The target was a probable redox protein of the C_GCAxxG_C_C family from Lachnospiraceae, possibly a single domain of it.

Target sequence: MDRREQAVVFKHNGYNCCQAVIKAYSDITGMNDELVRNLGSSFGGGMGCLEGTCGALVGAGIVAGCANTITPKTPANGKKLLSAFSQSCGDTICKNLKGIETGTILCSCDDCVRNAVDALEKEFFEK

Starting nanobody, numbered sequentially: QVQLVETGGGLVQAGGSLRLSCAASGSISGIDLIGWFRQAPGKEREFVATIVLDSGITYYADSVKGRFTISRDNGKNMVYLQMHSLKPEDTAIYYCAAFKDPIRRGSERETYWGQGTQVTVSS

Predicted complex (target, then binder):
Amino acid sequence: MDRREQAVVFKHNGYNCCQAVIKAYSDITGMNDELVRNLGSSFGGGMGCLEGTCGALVGAGIVAGCANTITPKTPANGKKLLSAFSQSCGDTICKNLKGIETGTILCSCDDCVRNAVDALEKEFFEK
Amino acid sequence: QVQLVETGGGLVQAGGSLRLSCAASGSISGIDLIGWFRQAPGKEREFVATIVLDSGITYYADSVKGRFTISRDNGKNMVYLQMHSLKPEDTAIYYCAAFKDPIRRGSERETYWGQGTQVTVSS
């Protein structure tokens, strides 16, 4: 199972979208499960109010910050992730992605998780 | 397929209260959120309130904050809209909608809508 689908499985098994993305890279970052859950806890559901940044994108940023193979550790990494995610999902804000006010889903939660992992792979892990 | 049935609409005087119910049935696995929308005659459908079923996170349109409360039952197949301090401008057909993560990308519908229930608030 690739990391995209692994993260989706975690999301359906007791992890929020942020935690799920972080968990999928725990072999690379060396994070134990307690740390994964704690770090991602505040970022589920658009920081608990749907108005925040998608938790999956936040999780990708945390992975980029904690993976020793991703250097240098600068905001440029976040910009790359946000740009790739926004291109694939159409937005970065939880309520907009979920289509809460419009009635039209822009990007499903599972696809947001997949696209966050894809952004990490494209920007930092593919040749 | 998901079927949604709204109940609890009716006629009420301004300042009154109503409780709407939305019952979801069918293939309800994977529903992310259930929301309420409303449409007054000659107007576009507008957002009222939503609840994310797993986390219980709620979100409200500014026009109903403090007056309406959305909630869910433990089985997550019933969602309620408790409406207080109703105003004539709340008069509309109220629809519930379910937003679902599809099992496979593009293989099924992502949104499902009920038939609506009429709420009429007399002045």

All structures and effects on binding here are a prediction model's presumably sensible estimates, and none was measured.

The first design carried K100M in CDR3, where the binder's lysine only grazed target I105. It came out ahead in the prediction and became the template. The methionine grazed I105 just as lightly, so the contacts did not explain the gain.

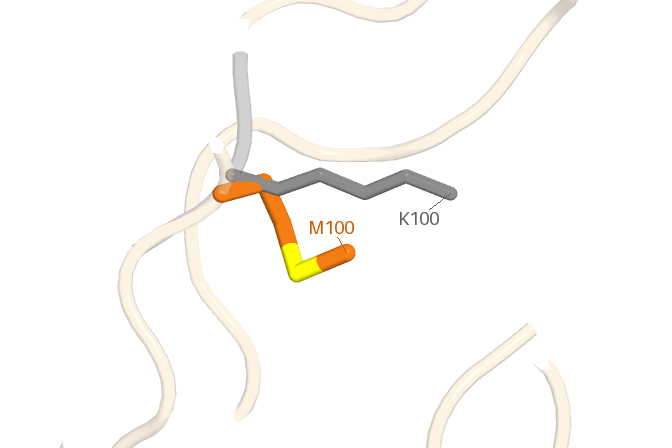
K100M, with no target residue near enough to draw; close-ups show the old side chain in gray, the new one in orange and target residues in blue. Here and below, any dashes link polar atoms that lie close in one sampled model; the discussion ignores those that don't recur across predictions.

R105E reversed a charge in CDR3. The arginine had paired with target D111 in the starting nanobody but had no steady partner in the template. The design ranked about level, and the template stayed. The glutamate formed a salt bridge with target R4 and lay against R114, but it also came near the negative E5, so attraction and repulsion may have canceled out.

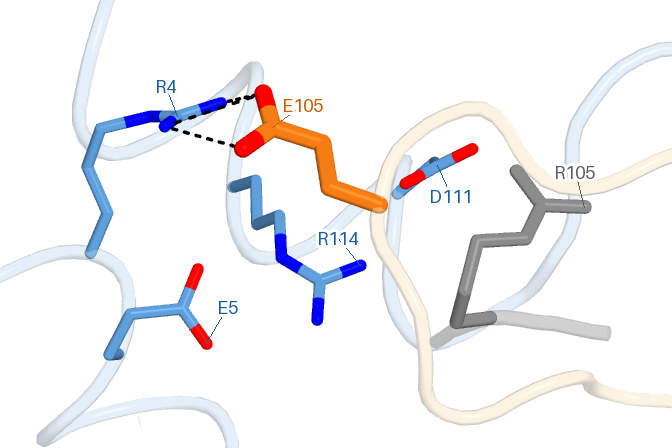
R105E with target R4, E5, D111 and R114, the old binder overlaid on the new pose.

In CDR1, L33F put an aromatic ring in place of a leucine that rested on target K98. This mutation was predicted to destabilize the complex severely and was dropped. The phenylalanine touched target K98 and I100, while binder F99 lost contact with target G99, and binder T111 with target I105. The bulky, nonpolar ring may have fitted poorly beside the lysine.

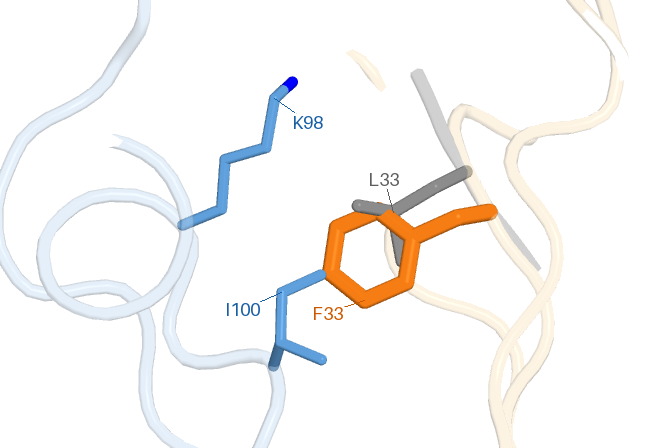
L33F with target K98 and I100.

P102R replaced a CDR3 proline that only brushed target D110. No real change in affinity was expected, and the proline stayed. The arginine made a salt bridge with target D111 and backbone hydrogen bonds with D110 and R114. These may only have made up for the rigidity that proline gives a loop.

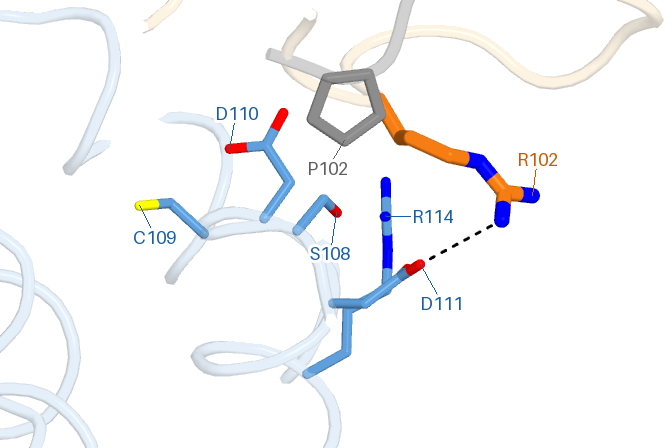
P102R with target S108, C109, D110, D111 and R114.

D101G removed the side chain of a CDR3 aspartate, which formed a salt bridge with target K11 and lay against C109 and D110, despite sharing the latter's charge. The design fell far behind in the prediction and was discarded. Glycine made no steady contact with the target. Losing the charge pair and the packing probably caused the drop, perhaps along with a looser loop.

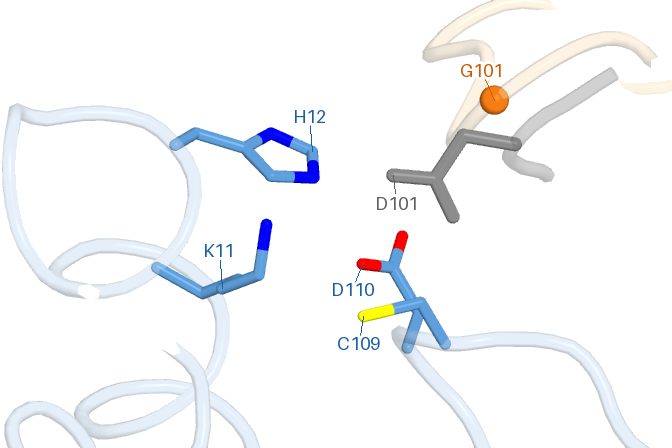
D101G with target K11, H12, C109 and D110.

D32E lengthened by one carbon the CDR1 side chain that formed a salt bridge with target K98. It was expected to reduce affinity sharply, so the aspartate was retained. The glutamate still paired with K98, which left the loss unexplained by the contacts. Possibly the shorter side chain suited the spacing or the shape of the loop better.

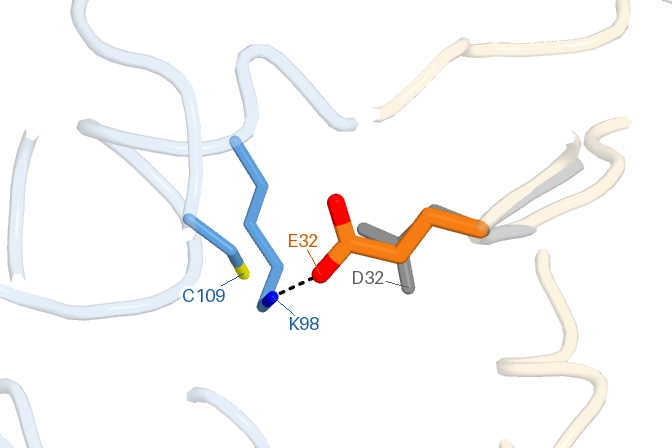
D32E with target K98 and C109.

L33H returned to the CDR1 leucine resting on target K98. The mutation was predicted to stabilize the complex, and this design, which also carried K100M, became the template. The histidine packed against target K98 and I100 and formed a hydrogen bond to the K98 backbone. Elsewhere, binder Y59 picked up target L50, and binder F99 lost target G99. Phenylalanine had reached the same K98 and I100 and ranked far lower, so the benefit probably came from a smaller, polar ring able to bond with the backbone.

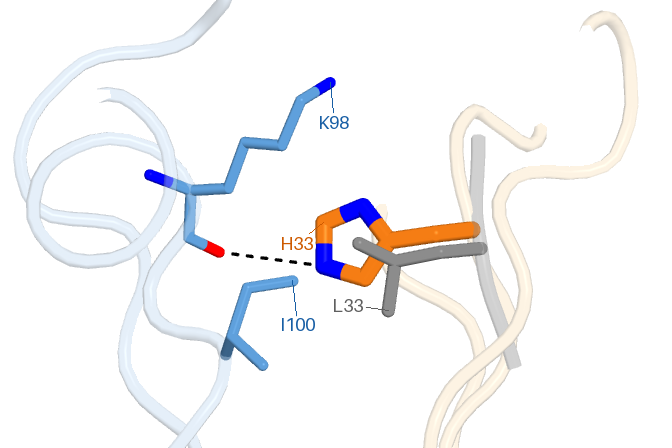
L33H with target K98 and I100.

P102R was then made in the new template, where the CDR3 proline lightly touched target H12 and D110. The prediction again came out about even, and the mutation was left out. The arginine lay against target S108 and kept the backbone hydrogen bonds with D110 and R114 seen earlier, this time without the salt bridge. Extra polar contacts here seemed to bring little net benefit in either template.

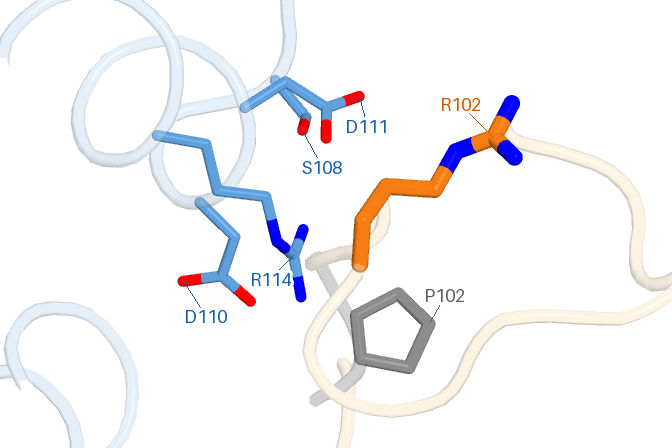
P102R with target S108, D110, D111 and R114, the old binder overlaid on the new pose.

T111V exchanged a hydroxyl for a methyl group on a CDR3 threonine that sat against target I105. The design ranked much like the template and was not taken further. Valine, which has nearly the same shape, kept that contact, suggesting that the hydroxyl mattered little. The salt bridge from binder R105 to target D111, present again in this template, was lost.

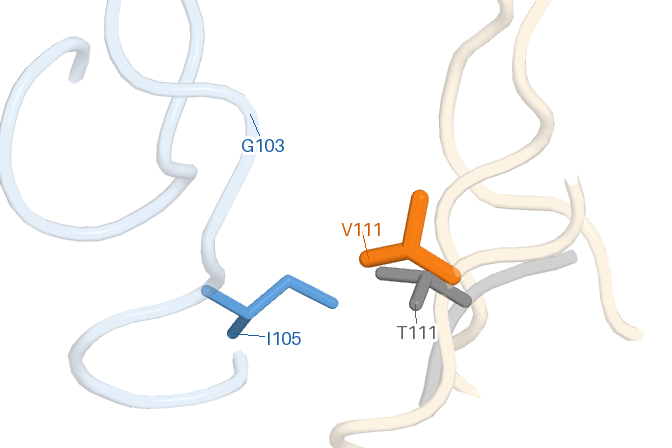
T111V with target G103 and I105.

D101K put a positive charge in place of the CDR3 aspartate, which paired with target K11, packed against C109 and D110, and formed a hydrogen bond to the D110 backbone. A large destabilization of the complex was predicted, and the template was unchanged. The lysine only skimmed target H12 and D110, and binder Y59, R105 and T111 also lost interactions. Like glycine, lysine could not pair with target K11, and it may have been repelled as well. Together, the two designs suggested that this position needed its acid, even with target D110 close by.

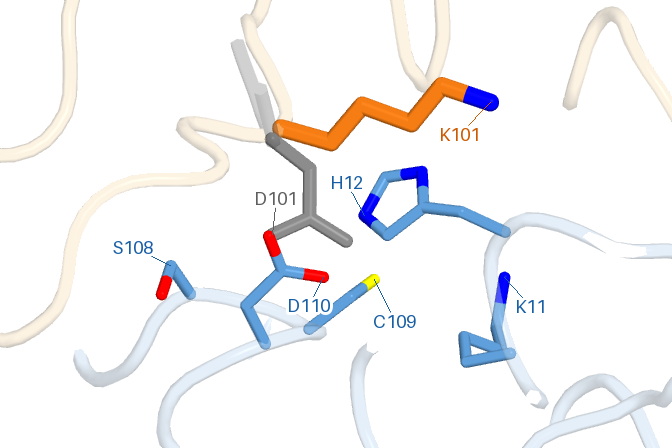
D101K with target K11, H12, S108, C109 and D110.

With T111D, the CDR3 threonine against target I105 became an acid. Expected affinity hardly moved, and threonine was kept. The aspartate left I105 and only grazed target G103, while binder D101 gained a hydrogen bond to the backbone of target C109. The contact with I105 was probably a minor one, since keeping it with valine and losing it with aspartate gave similar results.

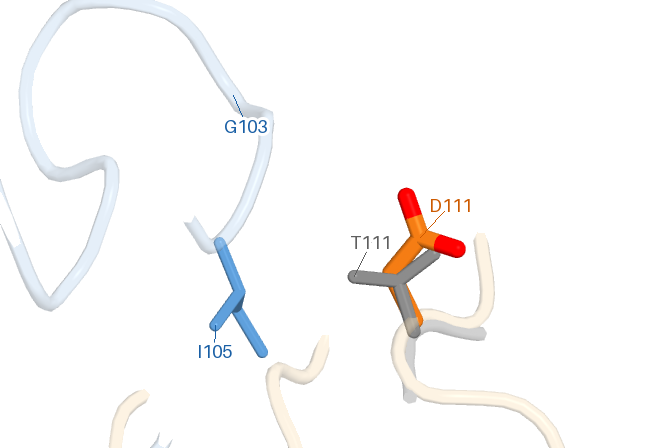
T111D with target G103 and I105.

R105N neutralized the CDR3 arginine, which in this template formed a salt bridge with target D111 but also sat near the positive R114. The design came out neither ahead nor behind in the prediction and was set aside. Asparagine found no steady partner, and binder I103 came away from target H12. With positive, negative and neutral side chains all ranking alike, the intermittent salt bridge probably contributed little.

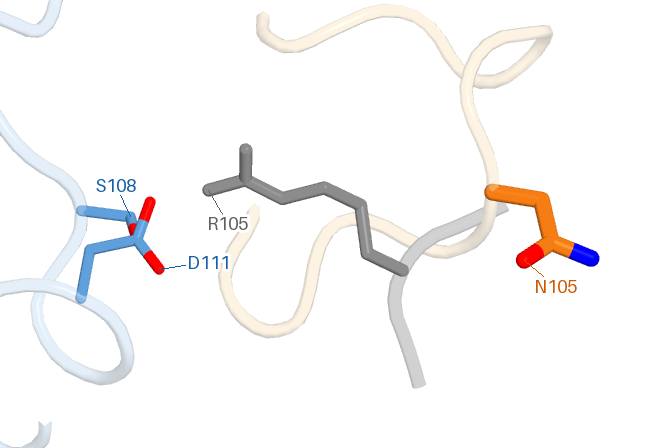
R105N with target S108 and D111.

D32Y placed a large, uncharged ring at the CDR1 position paired with target K98. It ranked far lower than the template, which remained in place. The tyrosine lay against target K98 and C109, but the salt bridge was gone and the neighboring binder H33 no longer packed against K98. New backbone hydrogen bonds from CDR3 to target C109 and R114 apparently did not compensate. The glutamate result suggested that fit mattered here as well as charge.

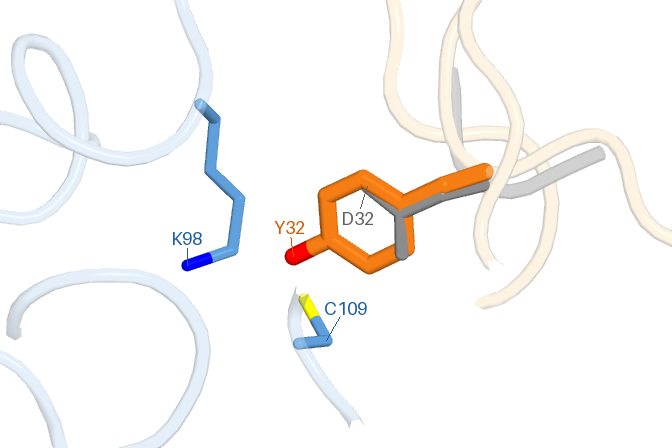
D32Y with target K98 and C109.

I103Y enlarged a CDR3 isoleucine that leaned on target H12. The predicted stability of the complex stayed about the same, so the mutation was not carried forward. The tyrosine spread across target V8, V9 and H12 and made a backbone hydrogen bond with R114. The contacts did not show why covering more surface brought no gain.

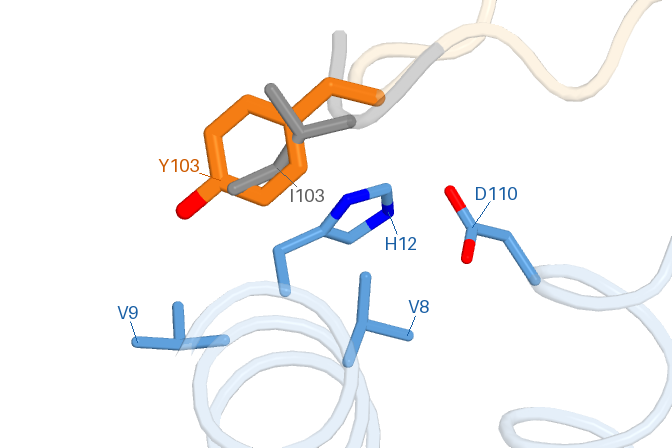
I103Y with target V8, V9, H12 and D110.

D32L swapped the CDR1 aspartate paired with target K98 for a nonpolar residue of similar shape. The design was expected to reduce affinity greatly and was dropped. Leucine touched only target C109, and binder D101 lost its packing against target C109 and D110. With glutamate, tyrosine and leucine all far behind, the position seemed to need both a negative charge and a short side chain.

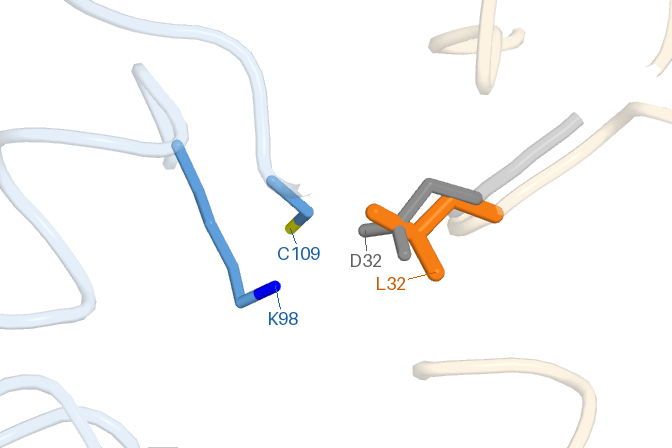
D32L with target K98 and C109.

The best design overall combined K100M and L33H. It ranked far higher than the starting nanobody, and its interface was predicted with confidence.

Final sequence: QVQLVETGGGLVQAGGSLRLSCAASGSISGIDHIGWFRQAPGKEREFVATIVLDSGITYYADSVKGRFTISRDNGKNMVYLQMHSLKPEDTAIYYCAAFMDPIRRGSERETYWGQGTQVTVSS

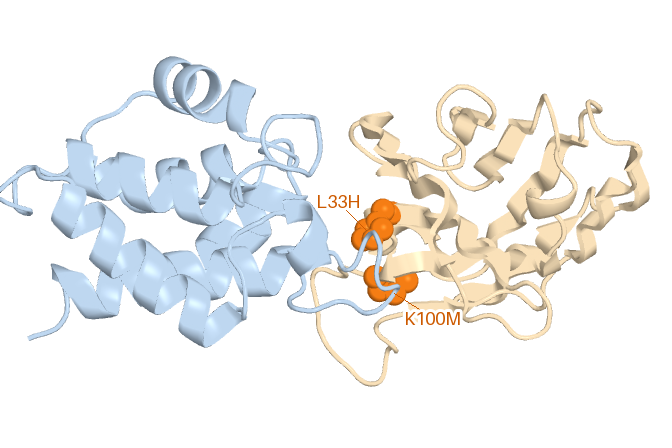
The final complex, with the target in pale blue, the binder in pale orange and the side chains that differ from the start as orange spheres.

For this target, the predictions favored aspartates facing lysines: binder D32 against target K98, and binder D101 against target K11. Every replacement tried at these positions ranked far lower, even the conservative D32E. Beside D32, binder position 33 did best with histidine, which could both pack against target K98 and I100 and bond to the K98 backbone. Methionine was preferred to lysine at binder position 100, for reasons the contacts left open.

Much of the remaining modelled interface was hydrophobic or aromatic on the binder's side, though it was not tested by mutation. In CDR2, T50, V52, I57 and Y59 covered the target's loops around L50 and I100, with Y59 also forming hydrogen bonds to target E51 and K95. Framework F37 and F47 and CDR3 F99 lay along the target loop from I100 to I105. Binder positions 102, 103, 105 and 111 tolerated the changes tried but gained nothing from them. The predictions argued against disturbing either key aspartate, placing phenylalanine at binder position 33, or assuming that more contacts would mean tighter binding.